# Fitting a nanobody to the helices of UPF0342 protein BK133_09445

The surface this nanobody covers on its target, UPF0342 protein BK133_09445, is mostly helical, with one short loop. It mixes aromatic and methionine side chains with glutamines, arginines and glutamates. The nanobody meets it mainly through CDR3, assisted by CDR1 and the framework.

Target sequence: MNIHDKAYELAKALKESEEANLLKLAKEAAQADAEAKSMLDDFRERQAFLQQKMMAGEEPSAEDMEKMNKLYETISANPLIGKLLDAERRFAVVFEDVNRIISDVLKSIVD

Starting nanobody: EVQLVESGGGLVQPGGSLRLSCAASGFTFSEFYMSWVRQAPGKGLEWIGRISTGGRPAYNPSLKSLVTISRDNSKNTLYLQMNSLRAEDTATYYCAKGEPFLEDGGPTYIVAYWGQGTTVTVSS

Co-folded model of the target and the binder:
């Protein structure tokens, strides 16, 4: 058994998975559509700005939270962004499951 | 339309316990990581913890001994159990829906949608 060969087989399986393929396609589609790209970029900028203010000790108001909630609902309704978000969630689950399997092995050895 | 409705807040004495609930609707609850955050009066937001779709929690290390996060996907409900409460635990507690943001090192979870909050007051 060569551990490196199995690691490359795992990497190939991840790269060729349905989850990875759908994520790649959804990213390309959202980036190619100017409206979807602009909406997604705007959401990410506003989220980062709010996070920076909270890290600096500023208290977000109920109005600020409501505005962010409405923005999230708006971008999620865009078909290209919605598919991208779904694809990211699905791939994240697969990626974290693989990491958990590996981490559980290490934990069993050192504990 | 996404909705997150927290409940179970109220007045509790120091050393007491509370269980907060968050009823979720408008999305497929079982597919999302969920979080609890809180804000004490006059303070910034503090992250309490996150729970995976399969029910595996991750906690703020400073709060790990005081809280337990769980979920019931069949009831679309997120829970926060708090024990041995102290005056500094007085805060508004928010349920939050997360989205993964995929970076080079893997998923980073952002708060995408906020509940309205439930207030917990720990006082004699």
């Amino acid at each position: 058994m060569n551990i490196h060969d199995k690691a490359y087989e795992l990497a190939k399986a991840l790269k060729e998975s349905e989850e990875a393929n759908l994520l790649k396609l959804a990213k390309e589609a959202a980036q190619a559509d100017a409206e979807a790209k602009s909406m997604l970029d705007d959401f990410r900028e506003r989220q980062a700005f709010l996070q920076q203010k909270m890290m600096a000790g500023e208290e977000p108001s109920a109005e600020d939270m409501e505005k962010m909630n409405k923005l999230y609902e708006t971008i999620s309704a865009n078909p290209l962004i919605g598919k991208l978000l779904d694809a990211e969630r699905r791939f994240a689950v697969v990626f974290e499951d693989v990491n958990r399997i590996i981490s559980d092995v290490l934990k069993s050895i050192v504990d | 339309e996404v909705q997150l409705v927290e409940s179970g807040g109220g007045l509790v004495q120091p050393g007491g316990s509370l269980r907060l609930s968050c009823a979720a609707s408008g999305f497929t609850f079982s597919e999302f990581y969920m979080s609890w955050v809180r804000q004490a009066p006059g303070k910034g937001l503090e992250w309490i913890g996150r729970i995976s779709t399969g029910g595996r929690p991750a906690y703020n290390p400073s709060l790990k001994s005081l809280v337990t996060i769980s979920r019931d996907n069949s009831k679309n409900t997120l829970y926060l159990q708090m024990n041995s409460l102290r005056a500094e635990d007085t805060a508004t507690y928010y349920c939050a829906k997360g989205e993964p943001f995929l970076e080079d090192g893997g998923p980073t979870y952002i708060v995408a949608y906020w509940g309205q909050g439930t207030t917990v007051t720990v006082s004699s």

All structures and changes in binding are computed predictions, and none has been checked by experiment. Numbering runs sequentially along each chain, without an antibody scheme, and target residues are identified as such. Each variant is compared with its parent, the best design so far.

## CDR3 along the helices

Problem: What does Y113V, at the end of CDR3, do?

Solution: Predicted binding is reduced. Y113 lies against target N69, Y72 and E73, whereas valine reaches only Y72. The ring's broad coverage probably matters, and the parent stays.

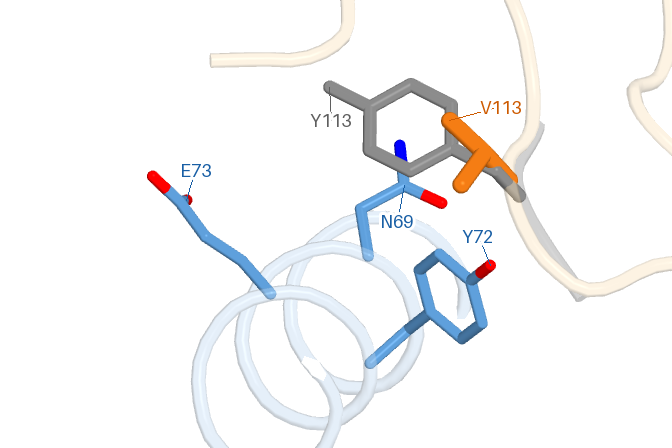
Y113V is shown with the old side chain in gray, the new one in orange, and target N69, Y72 and E73 in blue. The close-ups each come from a single predicted structure, whose polar contacts are dashed; the description keeps to bonds found in a majority of the models.

Problem: How does the more polar I110H fare in CDR3?

Solution: Predicted binding is improved, and this variant becomes the parent. Isoleucine touches target F43 and Q47, while histidine touches target Q47 and Q51. A polar ring may suit those two glutamine amides.

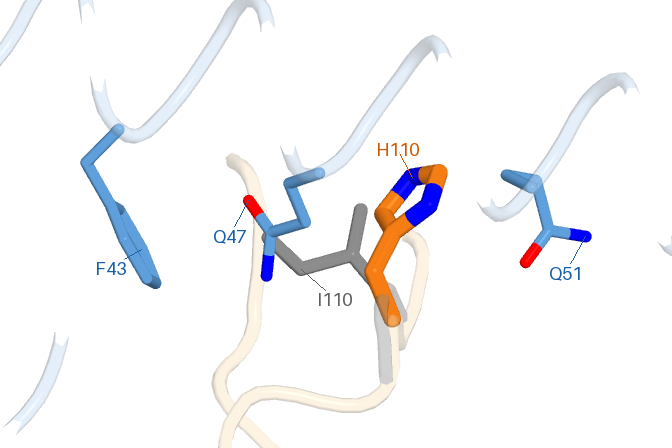
I110H is shown with target F43, Q47 and Q51.

Problem: What follows from combining P100R, L102A and H110P?

Solution: Predicted binding is much weaker, and no reliable complex emerges. In the parent, P100 meets target R89 and A92, L102 meets target L23, E88 and A92, and H110 meets the glutamines. Removing one proline and adding another could distort CDR3, but the effects cannot be separated.

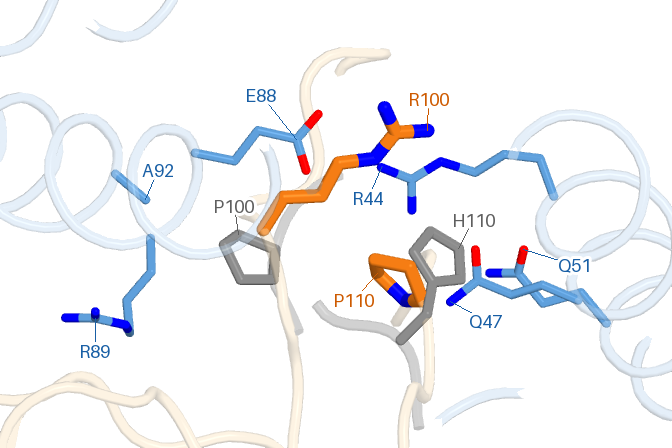
P100R and H110P appear with target Q47, Q51, R89 and A92.

Problem: How does CDR3 respond to the bulkier L102F, P107F and V111I?

Solution: Predicted binding is essentially unchanged. F102 trades target L23 for F91, F107 keeps proline's contacts with target A92, F95 and E96, and I111 only grazes target Q47. The extra bulk brings no evident advantage and is not kept.

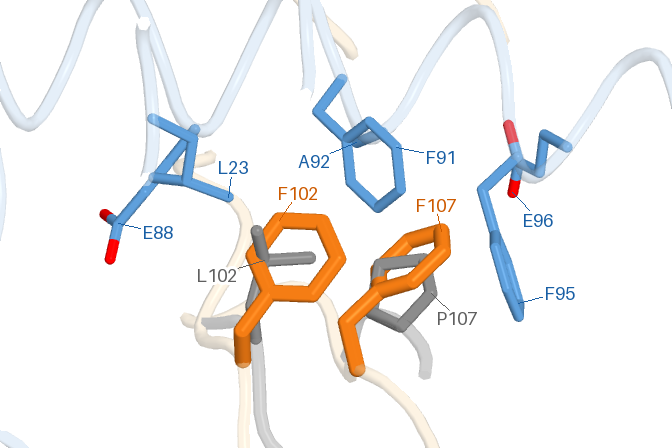
L102F and P107F appear with target L23, F91, A92, F95 and E96.

Problem: What happens when P100E accompanies A112L?

Solution: The pair is predicted to be strongly deleterious. E100 loses proline's packing against target R89 and scarcely reaches A92. L112 adds target F43 to alanine's contact with Y72, but binder E99 loses its hydrogen bond to that tyrosine. Either mutation might displace the loop.

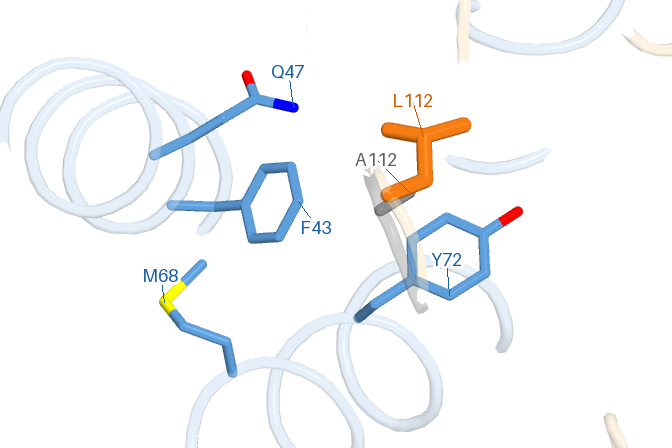
A112L is shown with target F43, Q47, M68 and Y72.

Problem: What about P107S with A112I?

Solution: Predicted binding is greatly reduced. Serine hydrogen-bonds to target E96 but gives up proline's packing on target A92, F95 and E96. I112 still touches target Y72, while framework V37 and W47 leave target M54, suggesting a wider shift.

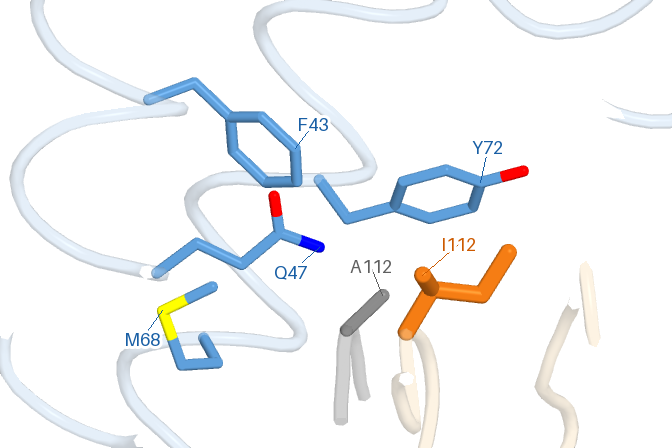
A112I is shown with target F43, Q47, M68 and Y72.

Problem: What does V111I do alone?

Solution: It is predicted to be neutral. Valine grazes target Q47 and M68, while isoleucine rests against target M54. This hydrophobic contact makes no clear difference, so the parent keeps valine.

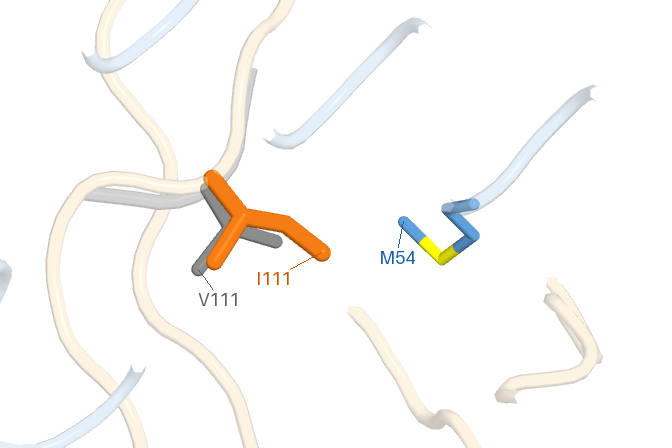
V111I is shown with target M54.

Problem: How does enlarging a CDR3 ring through F101W affect the design?

Solution: Predicted binding is about the same. Tryptophan retains phenylalanine's contact with target R44 and adds Q47, while binder H110 switches from packing to hydrogen bonding with target Q51. These small adjustments may balance out.

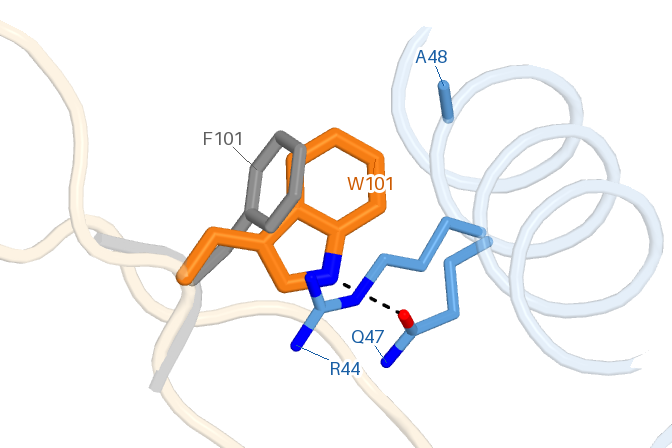
F101W is shown with target R44, Q47 and A48.

## CDR1 and the two flanks of CDR3

Problem: What results from Y33N in CDR1 with E99D and Y113W in CDR3?

Solution: Predicted binding is far weaker, and the nanobody cannot be placed with confidence. The parent's Y33 only brushes target E96, but E99 hydrogen-bonds to target Y72 and forms a salt bridge with target R89, and Y113 hydrogen-bonds to target E73. A shorter acid or a reshaped ring could disrupt this network, though no single cause is established.

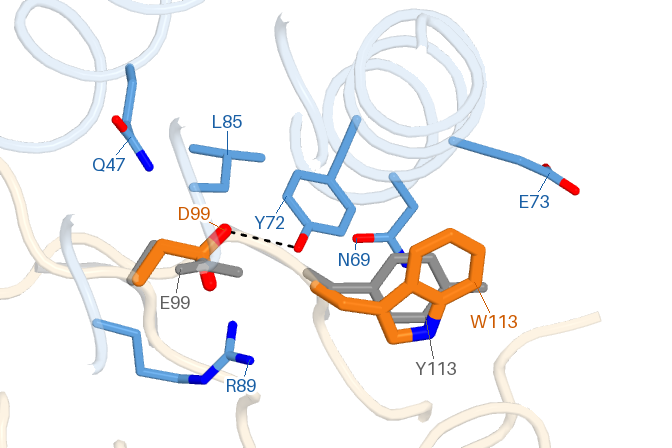
Y113W and E99D appear with target N69, Y72, E73 and R89.

Problem: What does replacing a ring with a small amide, F101N, do?

Solution: The mutation is predicted to be neutral. The contact with target R44 disappears, and asparagine finds no stable partner. Since tryptophan is also tolerated, this position seems to contribute little.

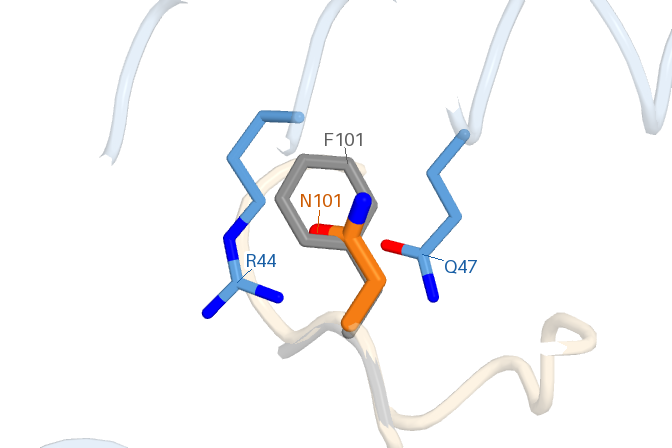
F101N is shown with target R44 and Q47.

Problem: How do Y33Q and A112W fare together?

Solution: Predicted binding is sharply reduced. Position 33 remains marginal to target E96. Tryptophan reaches target F43 and L85 as well as Y72, yet binder K97 loses its packing on that tyrosine, and binder V37 and W47 lose target M54. Bulk at 112 may wedge the surfaces apart.

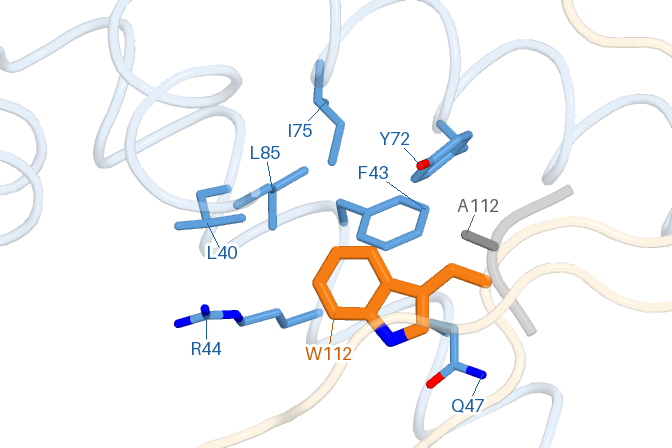
A112W is shown with target F43, Y72 and L85.

Problem: What is the effect of P100L with Y113N?

Solution: This variant has much weaker predicted binding. Leucine keeps target A92 but trades R89 for V93 and E96. Asparagine retains only target Y72, losing tyrosine's contacts with target N69 and E73. That echoes Y113V, although losing proline's rigidity may also contribute.

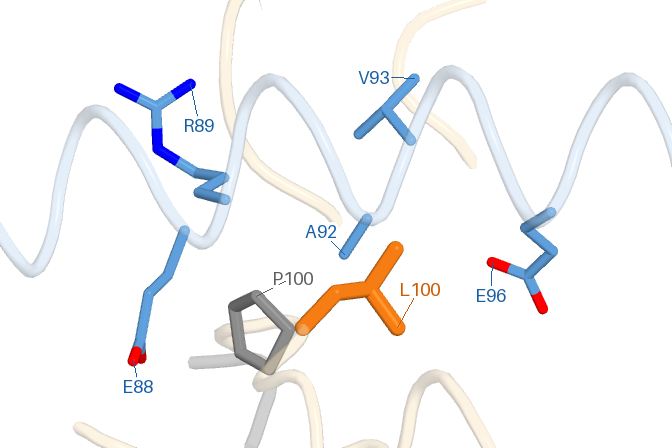
P100L is shown with target R89, A92, V93 and E96.

Problem: Where does H110Q with A112L rank?

Solution: Predicted binding is weaker than the parent's. Glutamine keeps target Q47 but loses Q51, and leucine still touches target Y72. Binder V37, W47 and K97 lose the same packing as in the A112W variant, which suggests crowding. A new salt bridge from binder R50 to target E96 apparently fails to compensate.

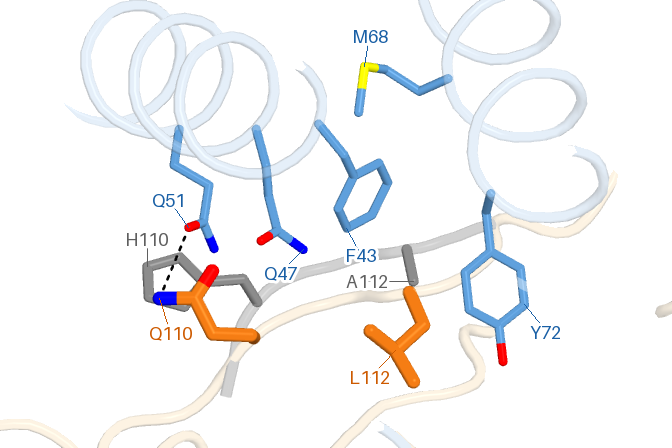
A112L and H110Q appear with target Q47, Q51 and Y72.

Problem: What happens when G98L, early in CDR3, joins the reversion H110I?

Solution: Predicted binding is stronger, and both mutations enter the parent. The contacts do not explain this: I110 keeps target Q47 and loses Q51, and neither glycine nor leucine at 98 steadily touches the target. However, this variant differs from the lower-ranked starting design only by G98L, so leucine appears helpful, perhaps by restraining the loop.

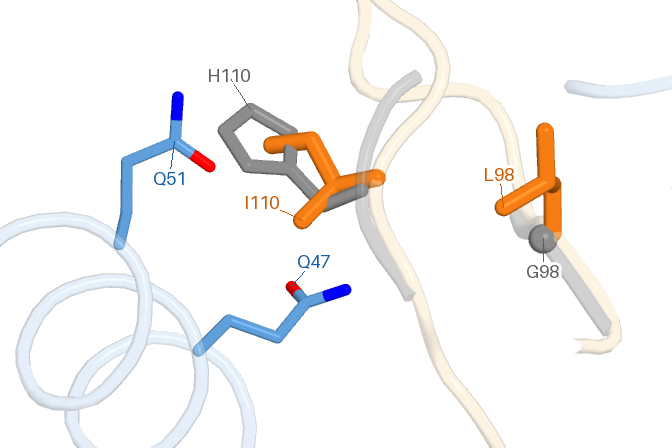
H110I and G98L appear with target Q47 and Q51.

## The loops and the neighbouring framework

Problem: What do F32Y in CDR1 and F101R and V111I in CDR3 do together?

Solution: Predicted binding is about unchanged, so none is kept. Y32 adds a hydrogen bond to the existing packing on target R89, while R101 puts a positive charge beside target R44. Attraction and repulsion may cancel. Position 111 keeps its backbone hydrogen bond to target Q47.

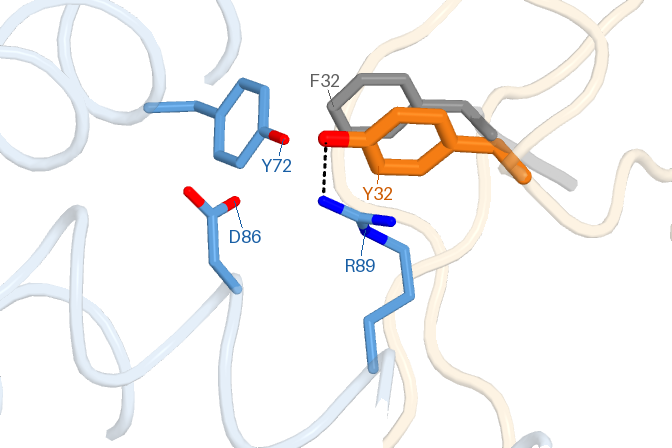
F32Y is shown with target Y72, D86 and R89.

Problem: How does the longer, flexible side chain of V111M fare?

Solution: It is predicted to be neutral. Both residues hydrogen-bond to target Q47 through their backbone, which may explain why valine, isoleucine and methionine behave alike here.

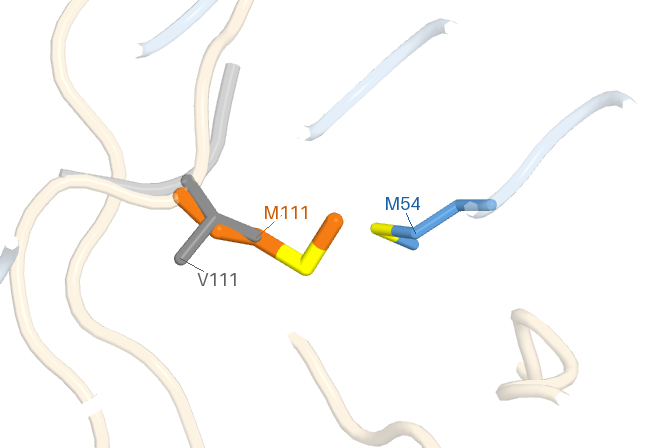
V111M is shown with target M54.

Problem: What comes of combining F32Y, Y33T and V111I?

Solution: Predicted binding is improved, and all three are carried forward. Y32 again hydrogen-bonds to target R89, T33 drops tyrosine's faint contact with target E96, and I111 preserves the backbone bond to target Q47. Framework Q39 gains hydrogen bonds to the backbone of target M54 and E58, and framework L45 gains one to target M54. The nanobody may settle slightly differently, but no mutation can be credited alone.

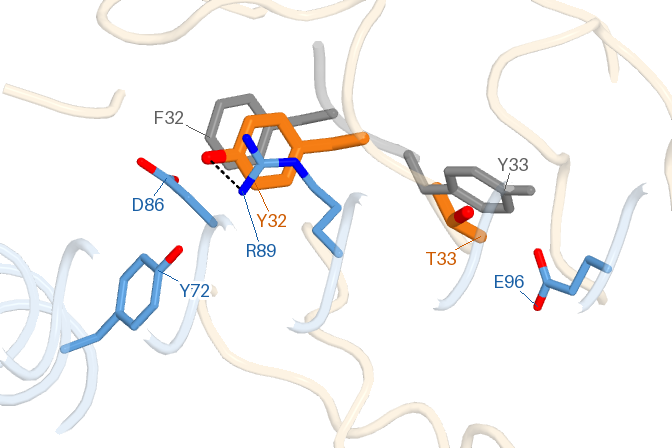
F32Y and Y33T appear with target D86, R89 and E96.

Problem: What does A112F do by itself?

Solution: It is predicted to be strongly deleterious, and alanine stays. Phenylalanine touches target F43 as well as Y72, but binder Q39 loses both bonds to the target backbone, and binder V2 loses its hydrogen bond to target E73. This isolated mutation supports the inference that bulk at 112 disturbs the wider fit.

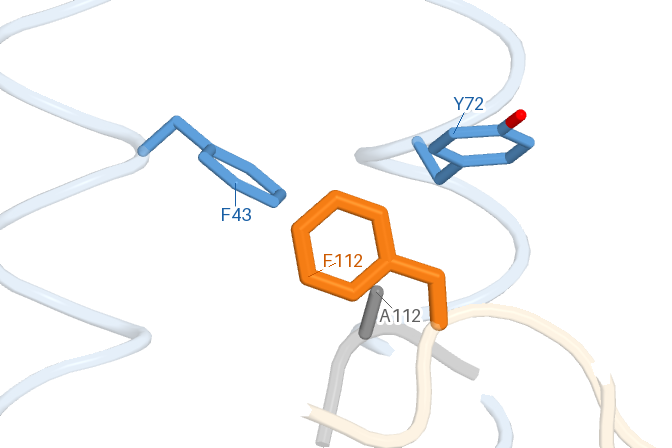
A112F is shown with target F43 and Y72.

## The whole interface

The best design carries F32Y, Y33T, G98L and V111I, and its predicted binding is much stronger than that of the start.

Final nanobody: EVQLVESGGGLVQPGGSLRLSCAASGFTFSEYTMSWVRQAPGKGLEWIGRISTGGRPAYNPSLKSLVTISRDNSKNTLYLQMNSLRAEDTATYYCAKLEPFLEDGGPTYIIAYWGQGTTVTVSS

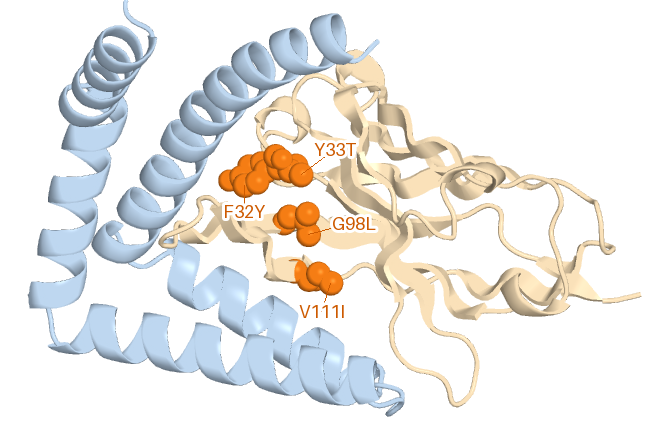
The final complex has the target in pale blue, the binder in pale orange, and side chains that differ from the start as orange spheres.

The predictions favor a close fit around target Y72: a small alanine at binder position 112, a broad tyrosine at 113, and hydrogen bonds from K97 and E99. Binder P100, L102 and P107 supply nonpolar packing around target A92, although none is varied alone. Framework Q39, L45 and W114 extend the modelled interface to target M54.

They also favor leucine over glycine at 98 and, as a set, a tyrosine at 32 that bonds to target R89, threonine at 33 and isoleucine at 111. Position 110 accepts histidine or isoleucine against target Q47, while 101 and 111 tolerate several side chains. The predictions argue against shrinking Y113, against the combinations that replace E99 or P100 and, most consistently, against enlarging A112, even when the larger side chain touches more of the target.